An arginine on a strand, flanked in sequence by a leucine and with glutamates nearby, marks this site on GMP synthase [glutamine-hydrolyzing] subunit A from Ignicoccus hospitalis. The binder is a nanobody. All structures and outcomes here are a prediction model's judgments, and none is a laboratory measurement.

Target: MVKVLVVAFGGQYNHLIKRSIERIGHEAALRPYNLPPPDEGEFDCVVFGGGPLTMPKDFDKVKGLEAYLRWKKPLLGICLGHQVLALLNGGEVGPSPKPEYGDVTIFVDDEDDILRGLAPSFRAWESHNEEVLREPPNSKVIAHSENTRVQALKYYNGPYYGVQFHPEVQHTEKGSLVFQNFVELCKR

Starting nanobody: QVQLQESGGGLVQPGGSLRLSCAASGFNLVIYRMSWVRQAPGEGREWVSDITGVFANMFYADSVKGRFTIARDNVKNTLYLLMDSLKSDDTAVYYCARRTTVRRGFEPTDEYHWGQGTQVTVSS

Numbering is sequential along each chain, not an antibody scheme, and residues are the binder's unless marked as the target's. That arginine, target R134, initially meets T101, P108 and D110 of CDR3, while CDR1 and CDR2 lie around target F59. Each round modifies the baseline, the best design so far.

## Round 1

Problem: What does N28K/I31V/F55L/P108L do to the starting design?

Solution: It ranks far higher and becomes the baseline. In CDR1, K28 turns a hydrogen bond with target D60 into a salt bridge, and V31 still rests on target P56 and F59. L55 keeps target N89 and G90 but gives up L88, while L108 inherits the packing against target R134 and R149. The new charge pair plausibly helps, though no substitution is tested alone.

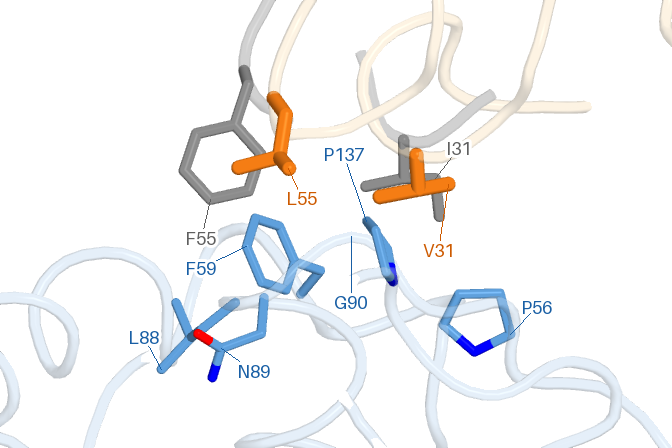
F55L and I31V near target P56, F59, N89 and G90, with old side chains gray, new ones orange and target residues blue. Here and below, any dashes link polar atoms that lie close in one sampled model; the discussion ignores those that don't recur across predictions.

## Round 2

Problem: How does L55S/T100R/L108Y fare?

Solution: It scores far below the baseline, with no reliable pose. T100 lay at the edge of target E92, and L108 against target R134 and R149. Larger replacements may crowd that area, while serine shortens the side chain facing target N89 and G90.

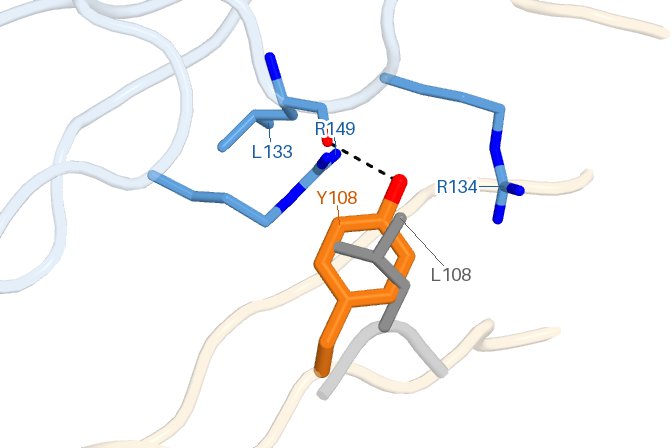
L108Y beside target L133, R134 and R149.

## Round 3

Problem: Where does K28H/V31I/F106Q/D110Q rank?

Solution: Far lower, and its placement is uncertain. Mostly neutral histidine and neutral glutamine are poor stand-ins for the charges paired with target D60 and R134. The aromatic ring against target H144, T148 and R149 also goes, so several losses may combine.

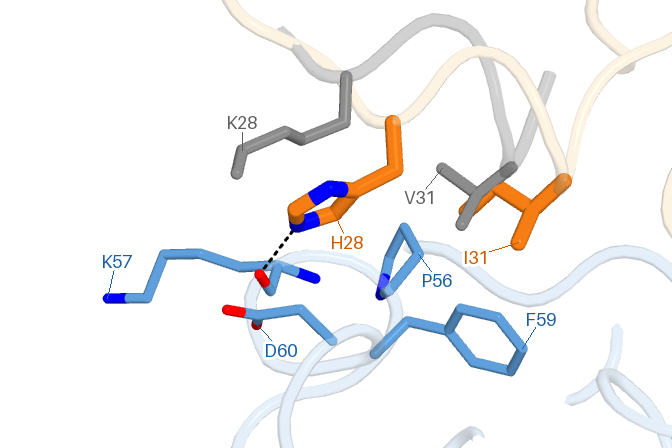
K28H and V31I near target P56, F59 and D60.

## Round 4

Problem: Does the isomer swap L55I in CDR2 matter?

Solution: Yes, the design ranks lower. Isoleucine, branching nearer the backbone, keeps target N89 but loses G90. CDR1 gains some packing, yet the salt bridge from K28 to target D60 breaks, so the cost may be indirect.

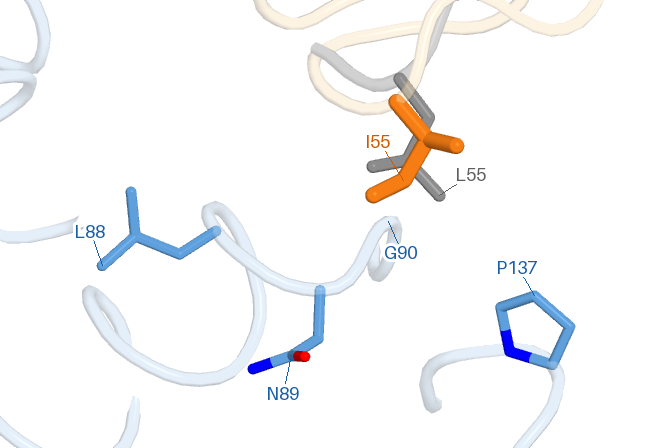
L55I beside target L88, N89 and G90.

## Round 5

Problem: What follows from V54F/F106Q/L108E?

Solution: By the model, binding is far less likely, and no dependable pose emerges. The substitutions enlarge the valine on target F59 and L87, remove the ring on target H144, and put a charge where leucine lay against target R134 and R149. Any could contribute.

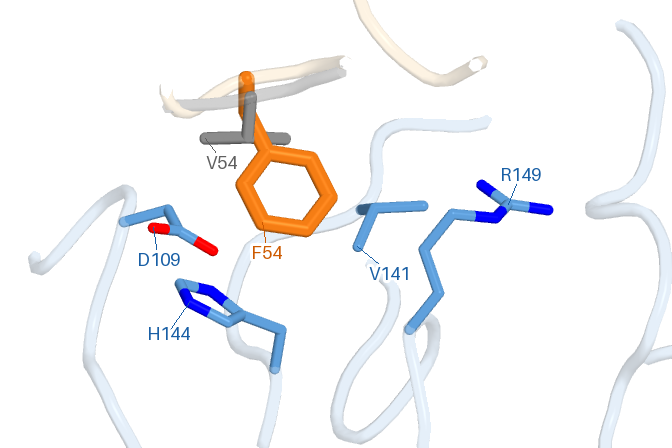
V54F, with the old binder overlaid on the new pose, near target D109, V141, H144 and R149.

## Round 6

Problem: How does V31I/V54F/F106R/L108P compare?

Solution: It scores below the baseline. I31 adds target K57, F54 trades target L87 for K63, E66 and L88, and P108 trades target R149 for L133. R106 finds no lasting partner, perhaps repelled by target R149. L55 also loses its packing, and T101 its backbone hydrogen bond to target E92. The new contacts apparently cannot repay these losses.

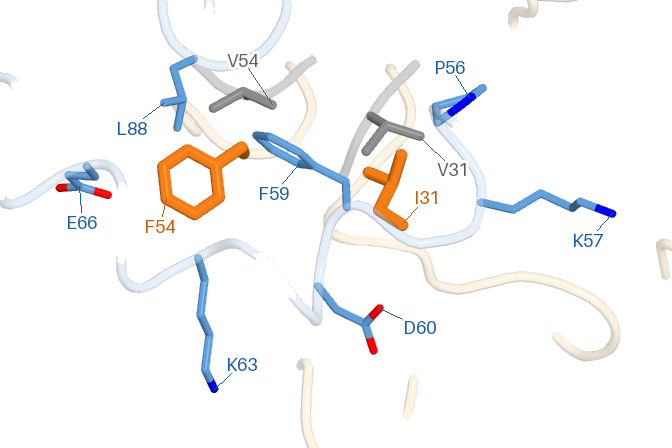
V54F and V31I among target P56, K57, F59, K63, E66 and L88.

## Round 7

Problem: What is the effect of V30Y/V54I/R103L/D110E?

Solution: The design ranks far lower and cannot be placed reliably. Leucine cannot reproduce R103's salt bridge to target E131 or its side-chain hydrogen bonding, and the longer E110 may meet target R134 less well. The CDR1 and CDR2 substitutions could share the blame.

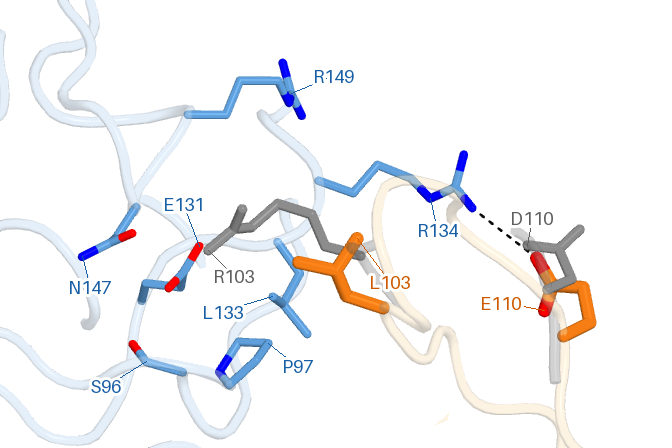
R103L and D110E near target P97, E131, R134 and N147.

## Round 8

Problem: What does adding a hydroxyl with F106Y do in CDR3?

Solution: The design scores about level, so the baseline stays. Tyrosine keeps the ring against target H144 and R149, exchanging contact with target T148 for a hydrogen bond to the backbone of target S145. Either ring seems to suit this surface.

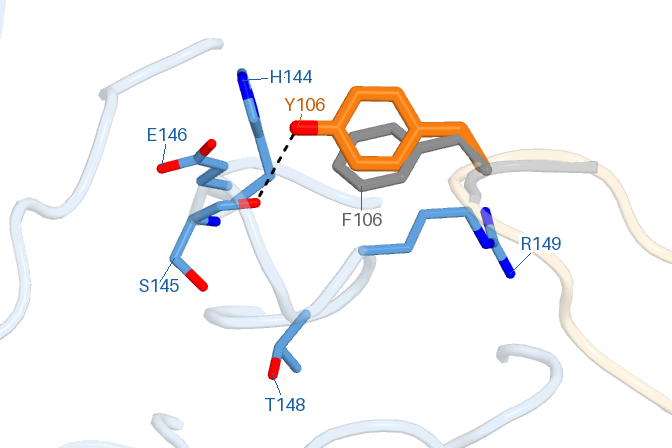
F106Y beside target H144, S145, T148 and R149.

## Round 9

Problem: How does D110V in CDR3 fare?

Solution: The model finds it less likely to bind. Valine cannot form aspartate's salt bridge with target R134 and makes no stable contact instead. Farther away, K28, V31 and L55 lose target D60, F59 and N89 respectively, suggesting that this charge pair helps position the whole nanobody.

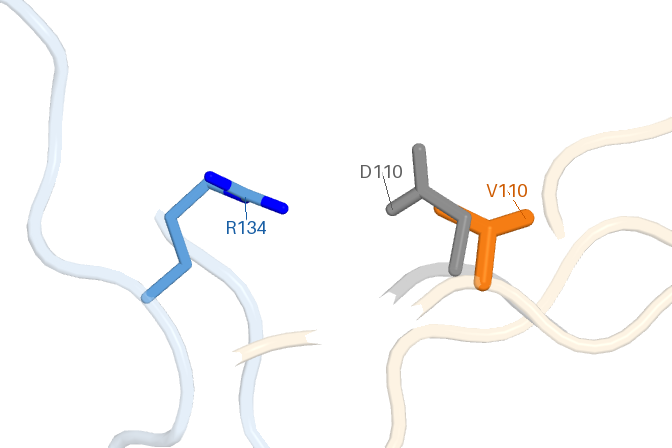
D110V beside target R134.

## Round 10

Problem: Where does L55T in CDR2 rank?

Solution: About even with the baseline, which is kept. The smaller, polar threonine only grazes target L88, N89 and G90. Leucine's packing on that edge therefore looks dispensable, and lost packing alone probably does not explain the isoleucine result.

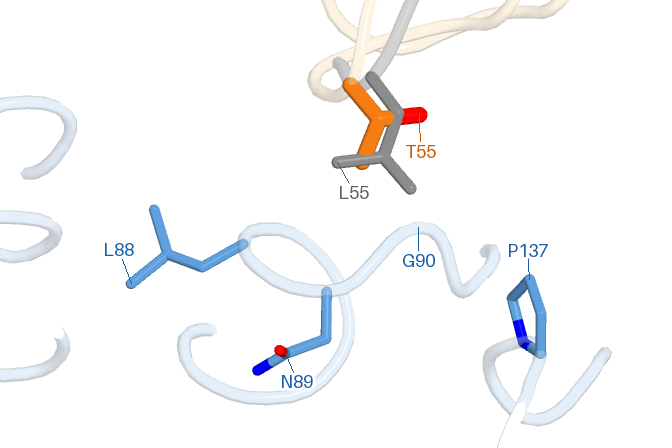
L55T near target L88, N89 and G90.

## Round 11

Problem: What comes of R104S/F106Y/T109D, all in CDR3?

Solution: The design ranks slightly higher and is carried forward. Y106 again hydrogen-bonds to the backbone of target S145, D109 brushes target R134, and position 104 has no lasting contact before or after. A less positive loop may suit target R134 and R149. Since F106Y alone changed little, the small gain may need its companions.

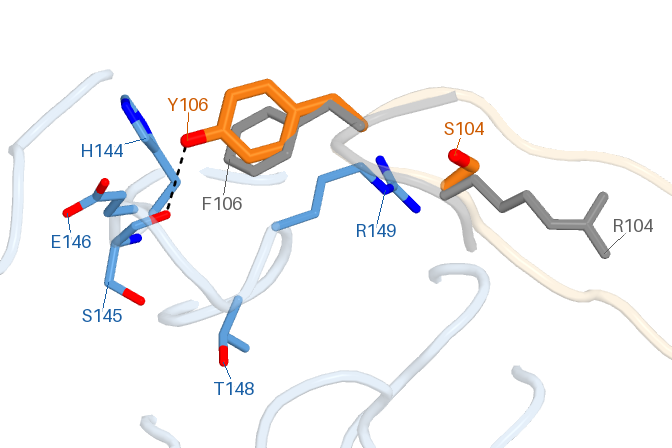
F106Y and R104S, with target H144, S145 and R149.

## Round 12

Problem: What does V54F in CDR2 do by itself?

Solution: It scores far below the new baseline, leaving no trustworthy pose. Valine sat on the hydrophobic patch of target F59, L87 and L88, where phenylalanine is probably too bulky. The ring found room in round 6, but in a rearranged, lower-ranking interface.

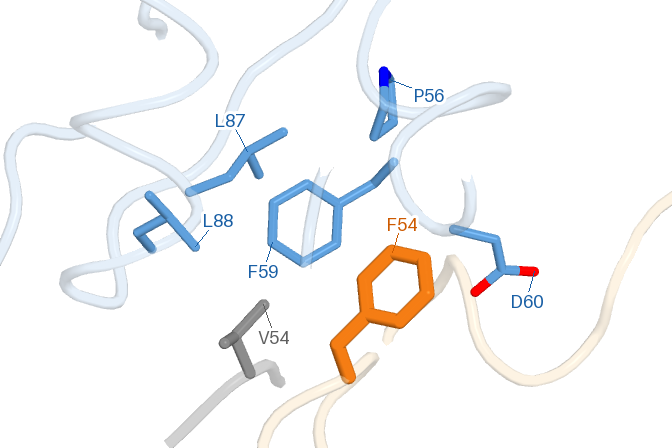
V54F beside target F59, L87 and L88.

## Round 13

Problem: How does K28D/V31L/L55A/T101S compare?

Solution: It is far less likely to bind, by the model, and its pose is unresolved. D28 would face target D60 with a like charge. Serine keeps T101's hydroxyl but drops its methyl group, which may thin the packing on target L133. Neither effect is isolated.

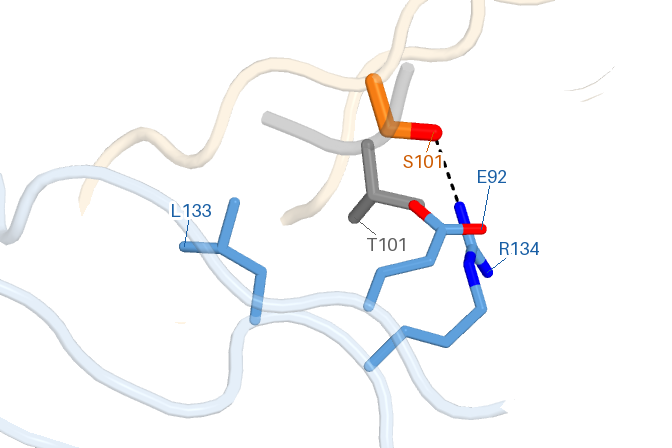
T101S near target E92, L133 and R134.

## Round 14

Problem: What happens with L55T/T100K/R103H/Y106D?

Solution: The design ranks far lower, without a convincing pose. Histidine lacks the reach and dependable charge that R103 offered target E131 and N147, and aspartate removes the ring from target H144 and R149. L55T, tolerated earlier, is a weaker suspect.

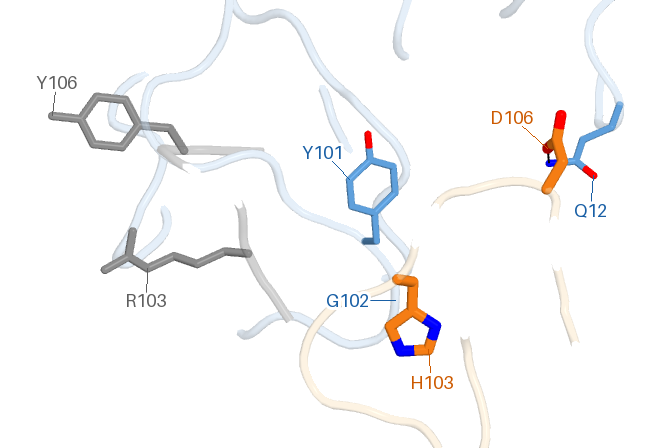
R103H and Y106D, with the old binder overlaid on the new pose, near target Q12, Y101 and G102.

## Round 15

Problem: Where does V54F/Y106R/L108P score?

Solution: Far below the baseline, and the model cannot settle on a placement. V54F alone caused a large drop, so any added cost of changing the two residues against target R149 is hidden.

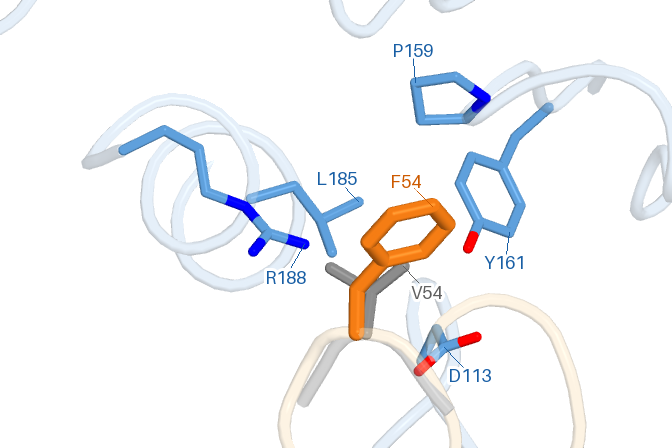
V54F, with the old binder overlaid on the new pose, near target P159, Y161 and L185.

## Round 16

Problem: What is the effect of T52R in CDR2?

Solution: The design ranks higher and becomes the baseline. Neither threonine nor arginine holds a contact with the target here. However, R33 in CDR1 gains a salt bridge to target E92 while approaching the like charge of target R134, and R103 leaves target L133. The benefit may be indirect, but the contacts do not show how R52 produces it.

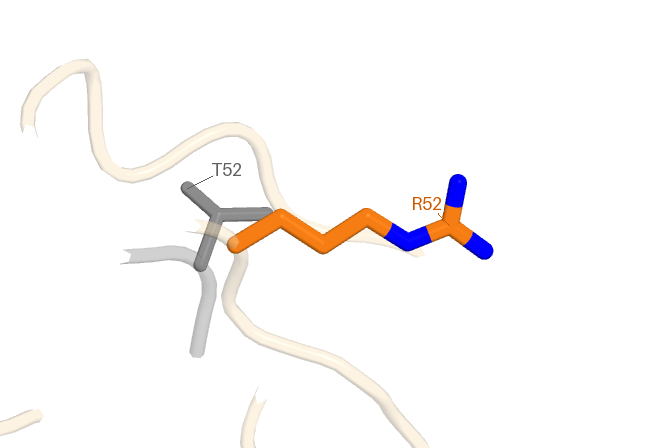
T52R, with no target residue close enough to draw.

## Round 17

Problem: How does T101Y in CDR3 fare?

Solution: Predicted binding becomes far less likely, with no reliable pose. Threonine hydrogen-bonded to target E92 and R134 and touched target L133, with a backbone hydrogen bond to target E92 as well. Such a close approach probably leaves no space for tyrosine.

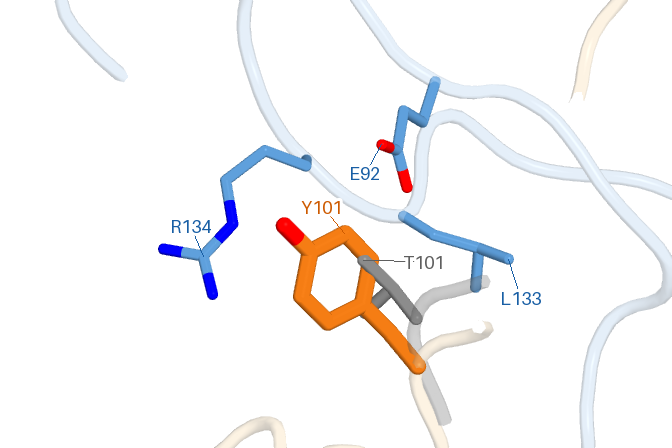
T101Y beside target E92, L133 and R134.

## Round 18

Problem: What does L108E in CDR3 do alone?

Solution: It ranks far lower, and its placement is uncertain. Leucine lay against target R149, so an acid might seem a natural partner. Yet arginine also offers a hydrocarbon stem, and the acceptance of leucine and proline here suggests that compact, nonpolar packing matters more.

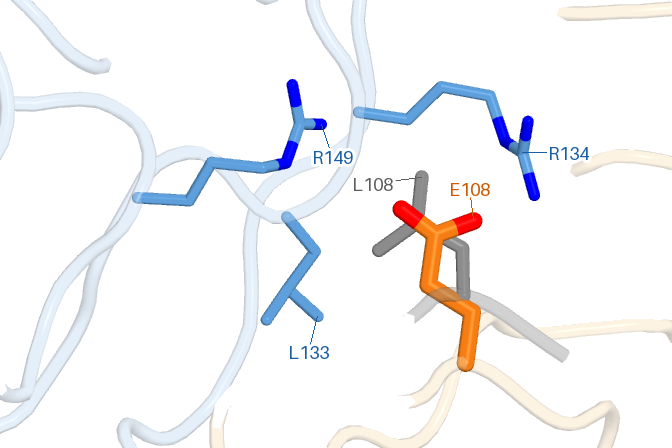
L108E near target L133, R134 and R149.

## Round 19

Problem: What follows from R33D/V54F/L55I?

Solution: The design scores far below the baseline and has no dependable pose. R33D reverses the charge paired with target E92, but its share is unclear because both CDR2 substitutions have already ranked lower alone.

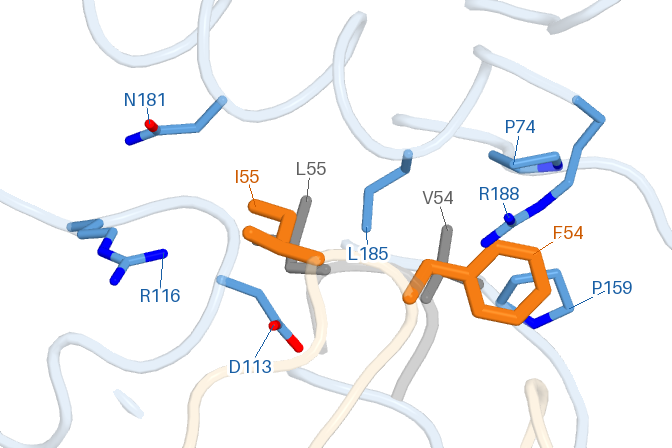
V54F and L55I, with the old binder overlaid on the new pose, near target D113, R116, P159 and L185.

## What the target wants

The best design comes from round 16 and carries N28K/I31V/T52R/F55L/R104S/F106Y/P108L/T109D. It ranks far above the start, though its predicted interface is only moderately confident.

Final nanobody: QVQLQESGGGLVQPGGSLRLSCAASGFKLVVYRMSWVRQAPGEGREWVSDIRGVLANMFYADSVKGRFTIARDNVKNTLYLLMDSLKSDDTAVYYCARRTTVRSGYELDDEYHWGQGTQVTVSS

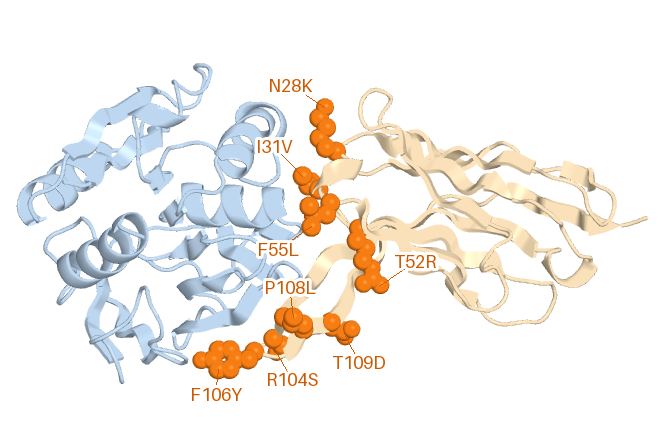
The final complex, with the target pale blue, the binder pale orange and side chains that differ from the start as orange spheres.

In CDR3, the predictions favor a small hydrogen-bonding threonine at 101 for target E92 and R134, aspartate at 110 for target R134, and nonpolar leucine at 108 against target R149. Phenylalanine or tyrosine at 106 suits target H144 and R149. Arginine at 103 reaches target E131 and the backbone of target N147, though it is never tested alone.

In the other loops, they favor compact valines at 31 and 54 on target F59 and L87, and positive charges at 28 and 33 facing target D60 and E92; of these, only position 54 is tested singly. Arginine at 52 helps without a steady contact, and position 55 accepts leucine or threonine better than isoleucine. The clearest things to avoid, by the model, are aromatic bulk at 54 or 101, glutamate at 108 and loss of the acid at 110.